# A minibinder against an Enterococcus ORF6C domain-containing protein

The starting design is an 86-residue minibinder that lays its second helix across an ORF6C domain-containing protein from an unclassified Enterococcus. All structures and changes in binding described here are computed, with nothing measured at the bench.

Target sequence: MVKAKDKTETALSAVKFTLKRQDEQSEAIQTLIDVIVDVKDDVLEMKQSITKDVQELRDSITLNEVECLELQGAAFAKAKQLANEYFNGDNVSSNLFLSKYGQFLRLVYKHLKTTFNIRKYVFVRRIDFIKALNYVSNIDLTDFTTTETRMTPKQLEIIDLEKDK

Starting design: MNPFEEYGERPVDNPRYRDLIKNSVRVQIKIIAAKDPEGLEMRLAAALEELEARERRARAEGDEEAAEAARILHEIVEEVAEELSQ

The two are predicted to dock like this:
């Protein structure tokens, strides 16, 4: 009776010990699963962050040399058009025309830089290249202020010097 | 503020110089018309009144050259305003 009862209690203790060990292993496995899920979520978040950063870097690339030359050419052509329109087809000296042309070129660049929020026209982003070309091509005299388009003291001096001839 | 102020102290008796000033006045009136079409007539009237006052002031001081420049600029502004009104 006591020996049989002792064998039964020993078997129950062994089963109880085995079940406790299974519970500890199950808890450790669940912890590992939770860690794996957390790591997976962190990796996914990192991947999304890196993808965003790469896109921002690609979007920040400025114009290449060919694109800069095309935008510069558009600005030169626009400044020449504005100066010709300003003088309304009148014959003017090269000195006066070049001075007014330079004034309009500075204004074209000023308005381009302000519109695209940049310090130099070569800092236009490649993703904005077509917009910048279209912007410059569509500048009109009436987009400027009266102060911006006034004859400068230098231009008035050129006129004075040339009228005596 | 008078948008034509920078021209009023210079003689405009040379026909080529007069045409250059007239072109500048045309551009300035076009800019004003594009930005404030409803206020254009009042702004032009105010500028013309100032030019008349400038002429009177210059004659009172004995500065006939400045008076004539103001008178001629007044004529130019009237000519351009008439041409653009069609």
């Amino acid at each position: 009776m006591v020996k049989a009862k002792d064998k039964t209690e020993t078997a129950l203790s062994a089963v109880k010990f085995t079940l406790k060990r299974q519970d500890e292993q199950s808890e450790a496995i669940q912890t590992l699963i939770d860690v794996i899920v957390d790591v997976k979520d962190d990796v996914l978040e990192m991947k999304q962050s890196i993808t965003k950063d790469v896109q921002e870097l690609r979007d920040s690339i400025t114009l290449n040399e060919v694109e800069c030359l095309e935008l510069q050419g558009a600005a030169f052509a626009k400044a020449k058009q504005l100066a010709n329109e300003y003088f309304n087809g009148d014959n003017v000296s090269s000195n006066l025309f070049l001075s007014k042309y330079g004034q309009f070129l500075r204004l074209v660049y000023k308005h381009l830089k302000t519109t695209f929020n940049i310090r130099k026209y070569v800092f236009v982003r490649r993703i904005d290249f077509i917009k910048a070309l279209n912007y410059v091509s569509n500048i009109d005299l009436t987009d400027f202020t009266t102060t911006e388009t006034r004859m400068t003291p230098k231009q008035l001096e050129i006129i004075d010097l040339e009228k005596d001839k | 503020m008078n948008p034509f102020e920078e021209y009023g102290e210079r003689p405009v008796d040379n026909p080529r110089y007069r045409d250059l000033i007239k072109n500048s006045v045309r551009v300035q009136i076009k800019i004003i018309a594009a930005k404030d079409p409803e206020g254009l007539e009042m702004r032009l009237a105010a500028a013309l009144e100032e030019l008349e006052a400038r002429e009177r002031r210059a004659r009172a001081e004995g500065d006939e050259e400045a008076a004539e420049a103001a008178r001629i600029l007044h004529e130019i502004v009237e000519e351009v305003a008439e041409e653009l009104s069609q």

In the middle of helix 2, the binder's L20, N23, S24 and V27 gather around target Y86 and F87. Farther along, Q28, I31 and A34 meet a threonine-rich stretch of the target, from T142 to T149. At the other end, binder Y7, R10 and Y17 cover target M151, L156 and I159, while binder E6 and R10 form salt bridges with target R150 and D160, respectively.

## Along helix 2

Round 1 makes the edit K35V, which comes out far behind the starting design in the prediction. K35 only grazes the target from T142 to T145, yet with valine the binder cannot be placed reliably. Such light contacts do not explain so large a setback.

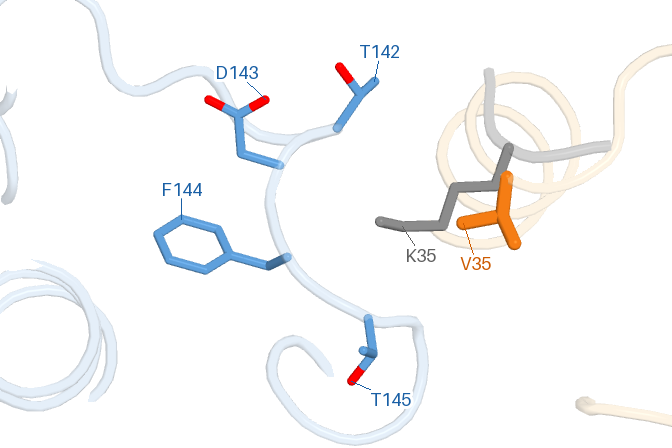
K35V overlaid on the earlier pose near target T142, D143, F144 and T145, with the old side chain gray, the new one orange and target residues blue. Each close-up shows one of several predicted models, with close polar atoms joined by dashes; some don't hold up in repeat predictions, and the text doesn't count them.

In round 2, N23Y also falls far behind. N23 rests against target F87 and hydrogen-bonds to its backbone and to target D90. The tyrosine variant finds no convincing placement, probably because a bulky ring cannot reproduce the short polar links of an amide.

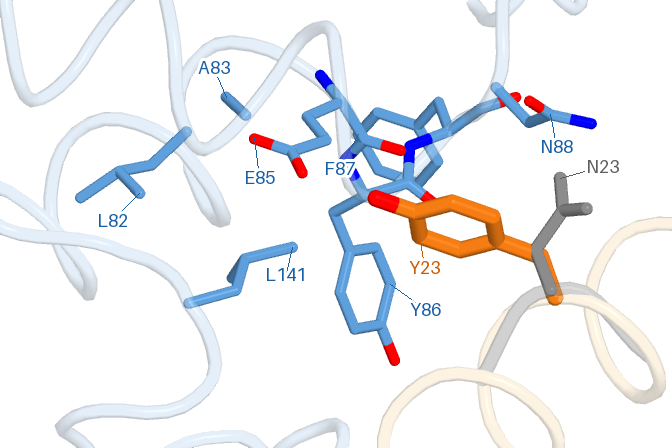
N23Y overlaid on the earlier pose, with target residues including Y86, F87 and N88.

Round 3 tries S24D, and the prediction puts it ahead. Aspartate keeps serine's hydrogen bond to target Y86, adds one to the backbone of M151, and packs against Y86, R150 and M151. Its longer reach and two accepting oxygens seem to let it bridge two parts of the target. Elsewhere, binder Y17 gains hydrogen bonds to target D160, and binder D19 no longer sits near the like-charged target D90. The S24D variant becomes the best design so far and the base for further edits.

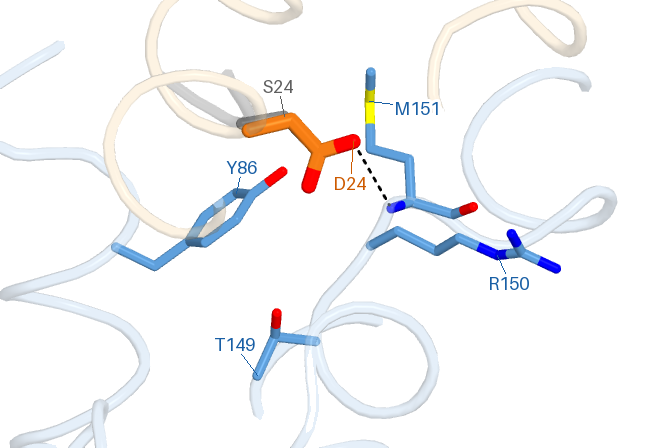
S24D among target Y86, T149, R150 and M151.

With L20R, round 4 lands far behind the best design so far. Leucine lies against the hydrophobic target residues F87, L96 and I159, and with arginine no dependable complex emerges. In this background, the charged side chain may have no good way to fit among those greasy neighbors.

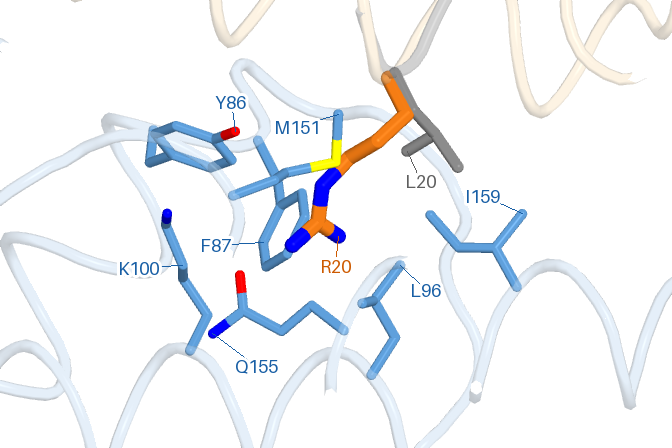
L20R overlaid on the earlier pose, with target residues including F87, L96, K100 and I159.

R16L leaves round 5 far behind in the prediction. R16 only brushes target N91, V92 and S93, whereas leucine packs against target F76 in a shifted pose. Binder Y7 loses its contact with target M151, and binder R10 its salt bridge to D160. A new hydrophobic spot may favor a competing placement.

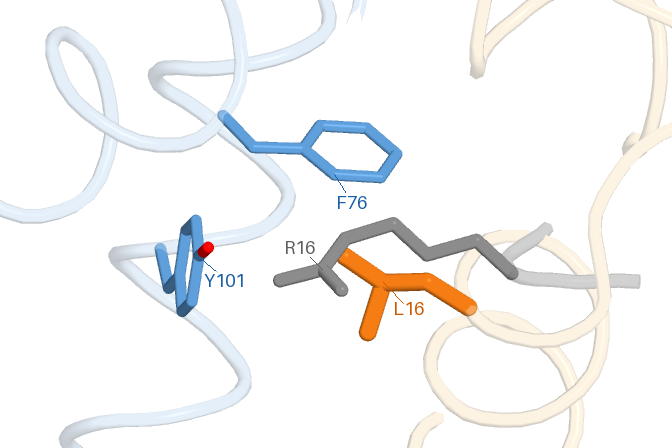
R16L near target F76 and Y101, with the old binder overlaid on the new pose.

Round 6 reverses a charge with R26E and comes out far behind. Arginine hydrogen-bonds to the backbone of target Y86 and leans on N88, while the glutamate variant has no reliable pose. Glutamate cannot donate that bond and may also be repelled by nearby target E85.

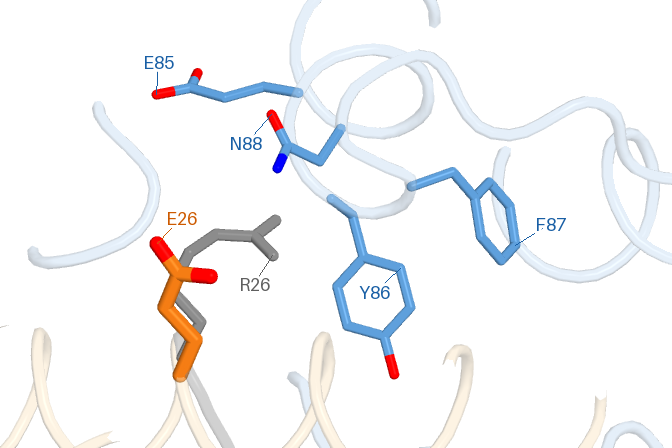
R26E beside target E85, Y86, F87 and N88.

## The central contacts and their flanks

Round 7 combines R10D+D24N, and the pair falls far behind, with no trustworthy placement. R10D puts an acid where arginine pairs with target D160, and D24N removes the charge from the residue linking target Y86 and M151. Either could hurt, and their effects cannot be separated.

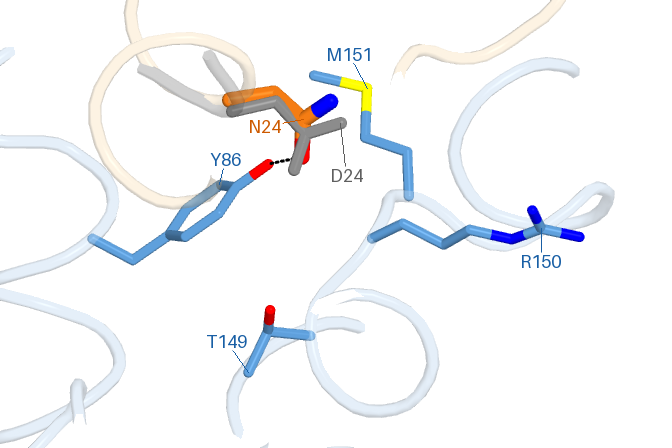
D24N with target Y86, T149, R150 and M151.

The prediction places K30T, in round 8, far behind. Both side chains only skim target T142, but binder Y17 loses its hydrogen bonds to target D160 and binder N23 its packing against Y86, although binder Y7 gains a bond to the M151 backbone. The effect looks indirect, perhaps because threonine suits a helix less well than lysine.

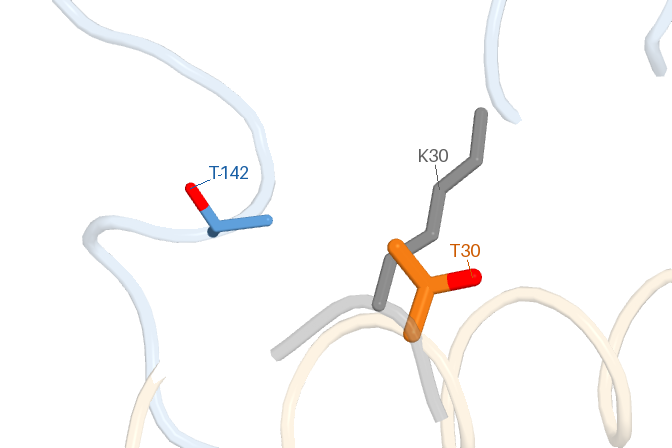
K30T next to target T142.

Y7K+R16N puts round 9 far behind. Neither new residue holds a lasting contact, so the tyrosine's packing against target M151 and L156 disappears. Binder R10 also lets go of target L156 and D160. Loss of the aromatic ring is a plausible cause, though it is not tested alone.

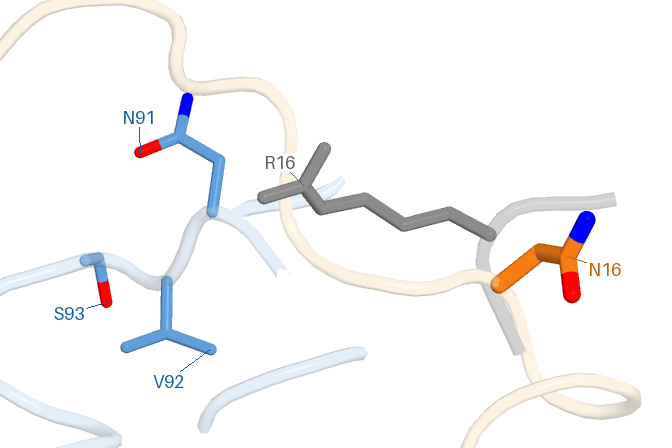
R16N near target N91, V92 and S93.

In round 10, K35S comes out far behind in the prediction. In the best design so far, K35 hydrogen-bonds to the backbone of target F144, and with serine the binder's position becomes uncertain. Taken with the valine result, this suggests that lysine's length or charge matters even when its contact is light.

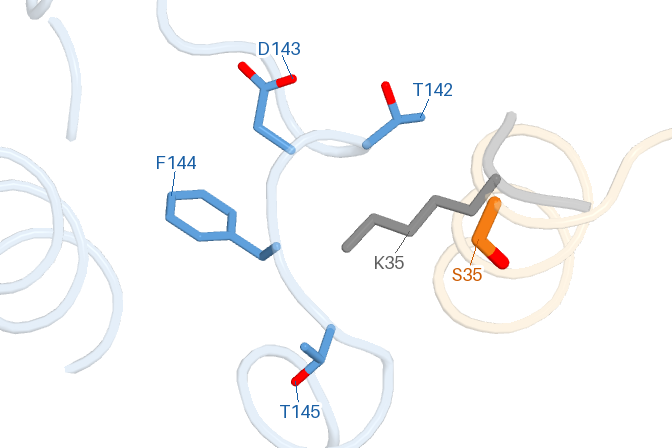
K35S overlaid on the earlier pose beside target T142, D143, F144 and T145.

Round 11, Y7N+R10S, ends up behind by a wide margin. The old residues cover target M151 and L156 and pair with D160, while neither replacement keeps hold of the target. Two small polar side chains probably leave this hydrophobic patch poorly covered.

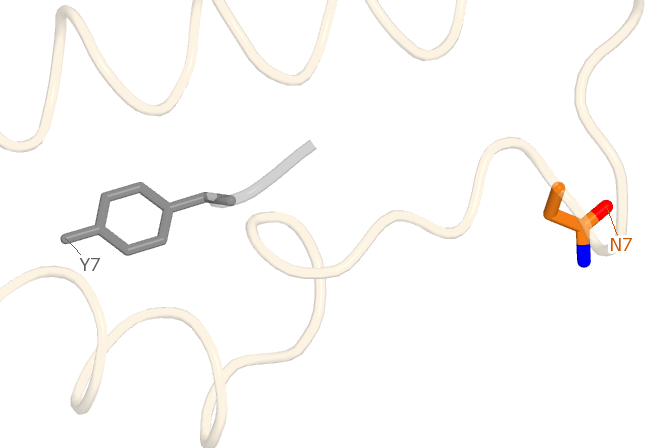
Y7N with the old binder overlaid on the new pose and no target residue near enough to draw.

For Y17W+V27A in round 12, the prediction is again far behind. Tryptophan packs against target L156 and I159 but lacks tyrosine's hydrogen bonds to D160. Alanine keeps valine's contact with target Y86 but falls short of L141 and T149. Binder D24 also loses its packing against target R150, and binder K35 its bond to F144. Both edits may contribute.

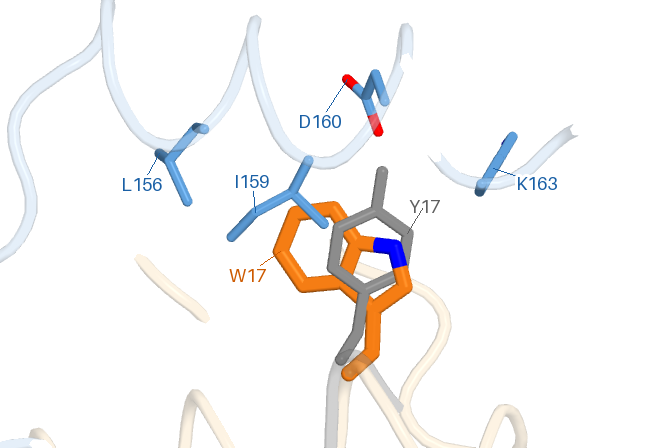
Y17W with target L156, I159, D160 and K163.

Round 13 brings R10E+K35H, which finishes far behind and yields no dependable pose. Glutamate replaces the partner of target D160 with a like charge, and histidine may be too short for lysine's bond to the target F144 backbone. The share of each is unknown.

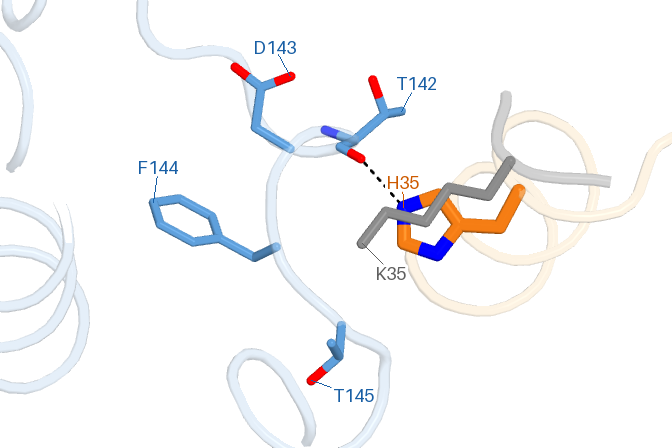
K35H beside target T142, D143, F144 and T145.

R10I+R16K, in round 14, comes out ahead in the prediction. I10 gives up arginine's contacts with target L156 and D160, and K16 touches the target as lightly as R16, now at N91 and I159. Binder L20 trades target F87 and L96 for packing and a backbone hydrogen bond with Y86, while binder D19 again approaches target D90. These mixed changes do not clearly explain the gain, but the salt bridge at position 10 is dispensable here. Both edits join S24D in the best design so far.

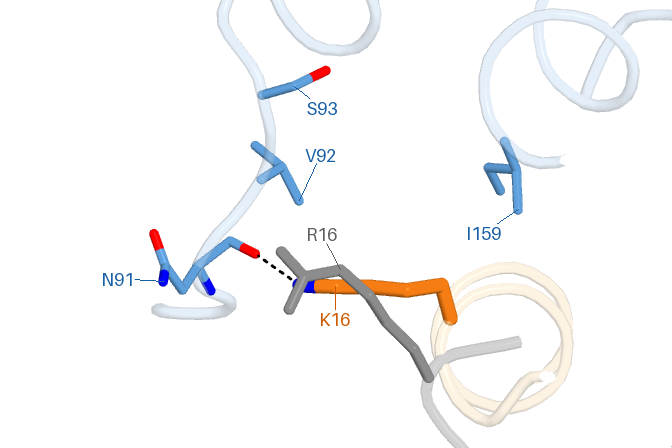
R16K near target N91, V92, S93 and I159.

## The helix face over target Y86 and M151

Round 15 tests D24G+I31A and drops far behind, with no reliable placement. Glycine removes the side chain that engages target Y86, R150 and M151, and alanine shortens the one lying across T142, T145 and T146. Lost contacts and a more flexible helix could both play a part.

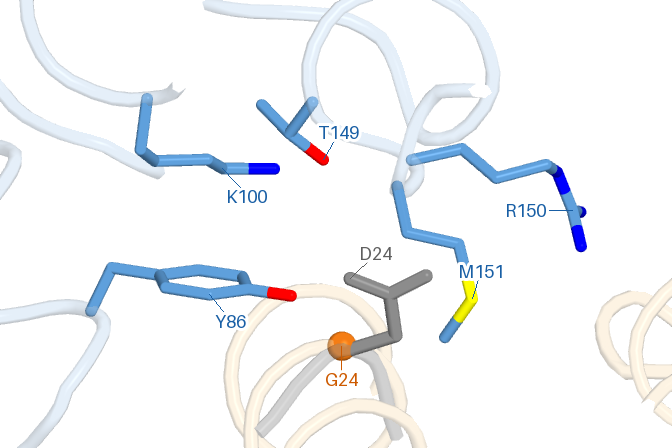
D24G overlaid on the earlier pose with target Y86, K100, T149, R150 and M151.

With G8L+L20R, round 16 comes out ahead in the prediction. Position 8 makes no lasting target contact before or after. R20 keeps leucine's packing against target M151 and I159, gives up Y86, and forms a salt bridge with D90. Binder E6 gains packing against target R150, and binder K16 a hydrogen bond to the D160 backbone. Since L20R alone falls far behind in round 4, context appears decisive: G8L, the round 14 edits or both may let its charged tip reach a partner. Both edits are kept.

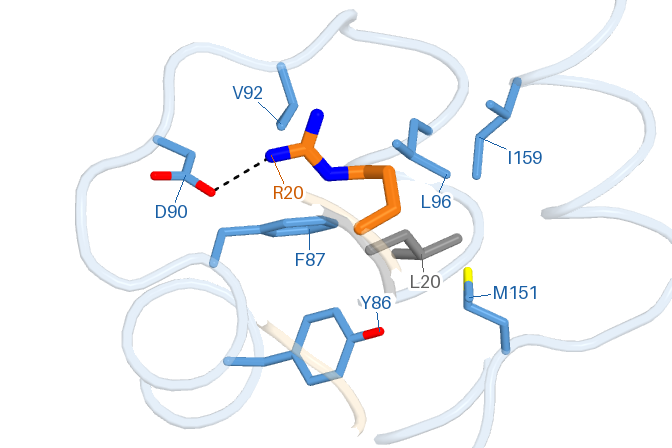
L20R with target residues including Y86, D90, M151 and I159.

## The whole interface

The best design overall is that of round 16, carrying G8L+R10I+R16K+L20R+S24D. It comes out far ahead of the start in the prediction, with a confidently modelled interface. In it, binder I10 rests against target L156, and binder K16 forms a salt bridge with target D164.

Final design: MNPFEEYLEIPVDNPKYRDRIKNDVRVQIKIIAAKDPEGLEMRLAAALEELEARERRARAEGDEEAAEAARILHEIVEEVAEELSQ

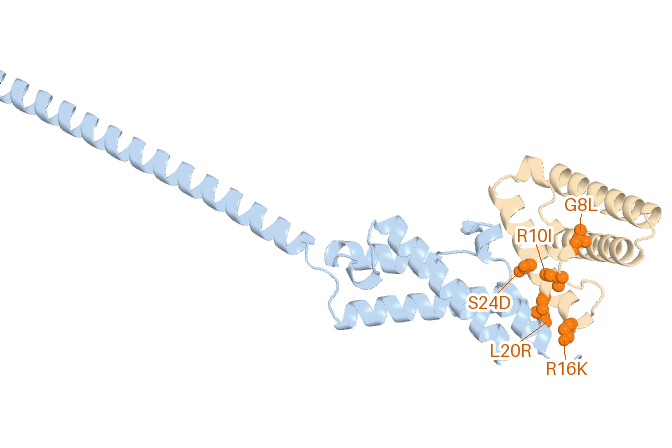
The final complex, with the target pale blue, the binder pale orange and side chains that differ from the start as orange spheres.

The predictions favor a helix with compact polar side chains at its center: D24 linking target Y86 to the M151 backbone, and N23 reaching target F87 and D90. S24D is the only gain traced to a single edit. Binder position 20 suits a side chain that covers hydrophobic surface, with arginine favored only in the setting where it also pairs with target D90.

On one flank, the favored designs keep binder Y7, which starts out against target M151 and L156, and Y17, which bonds to target D160. They have lysine or arginine at binder position 16, while position 10 can be isoleucine. On the other flank, they keep V27 and I31 for packing and the long, basic R26, K30 and K35.

The predictions disfavor a bulky ring at binder position 23, leucine at 16, an acid at 26, and shorter side chains at 30 or 35, even where contacts look slight. Acids at 10 and loss of the native side chains at 7, 17, 27 or 31 also look best avoided, though that evidence comes only from paired edits.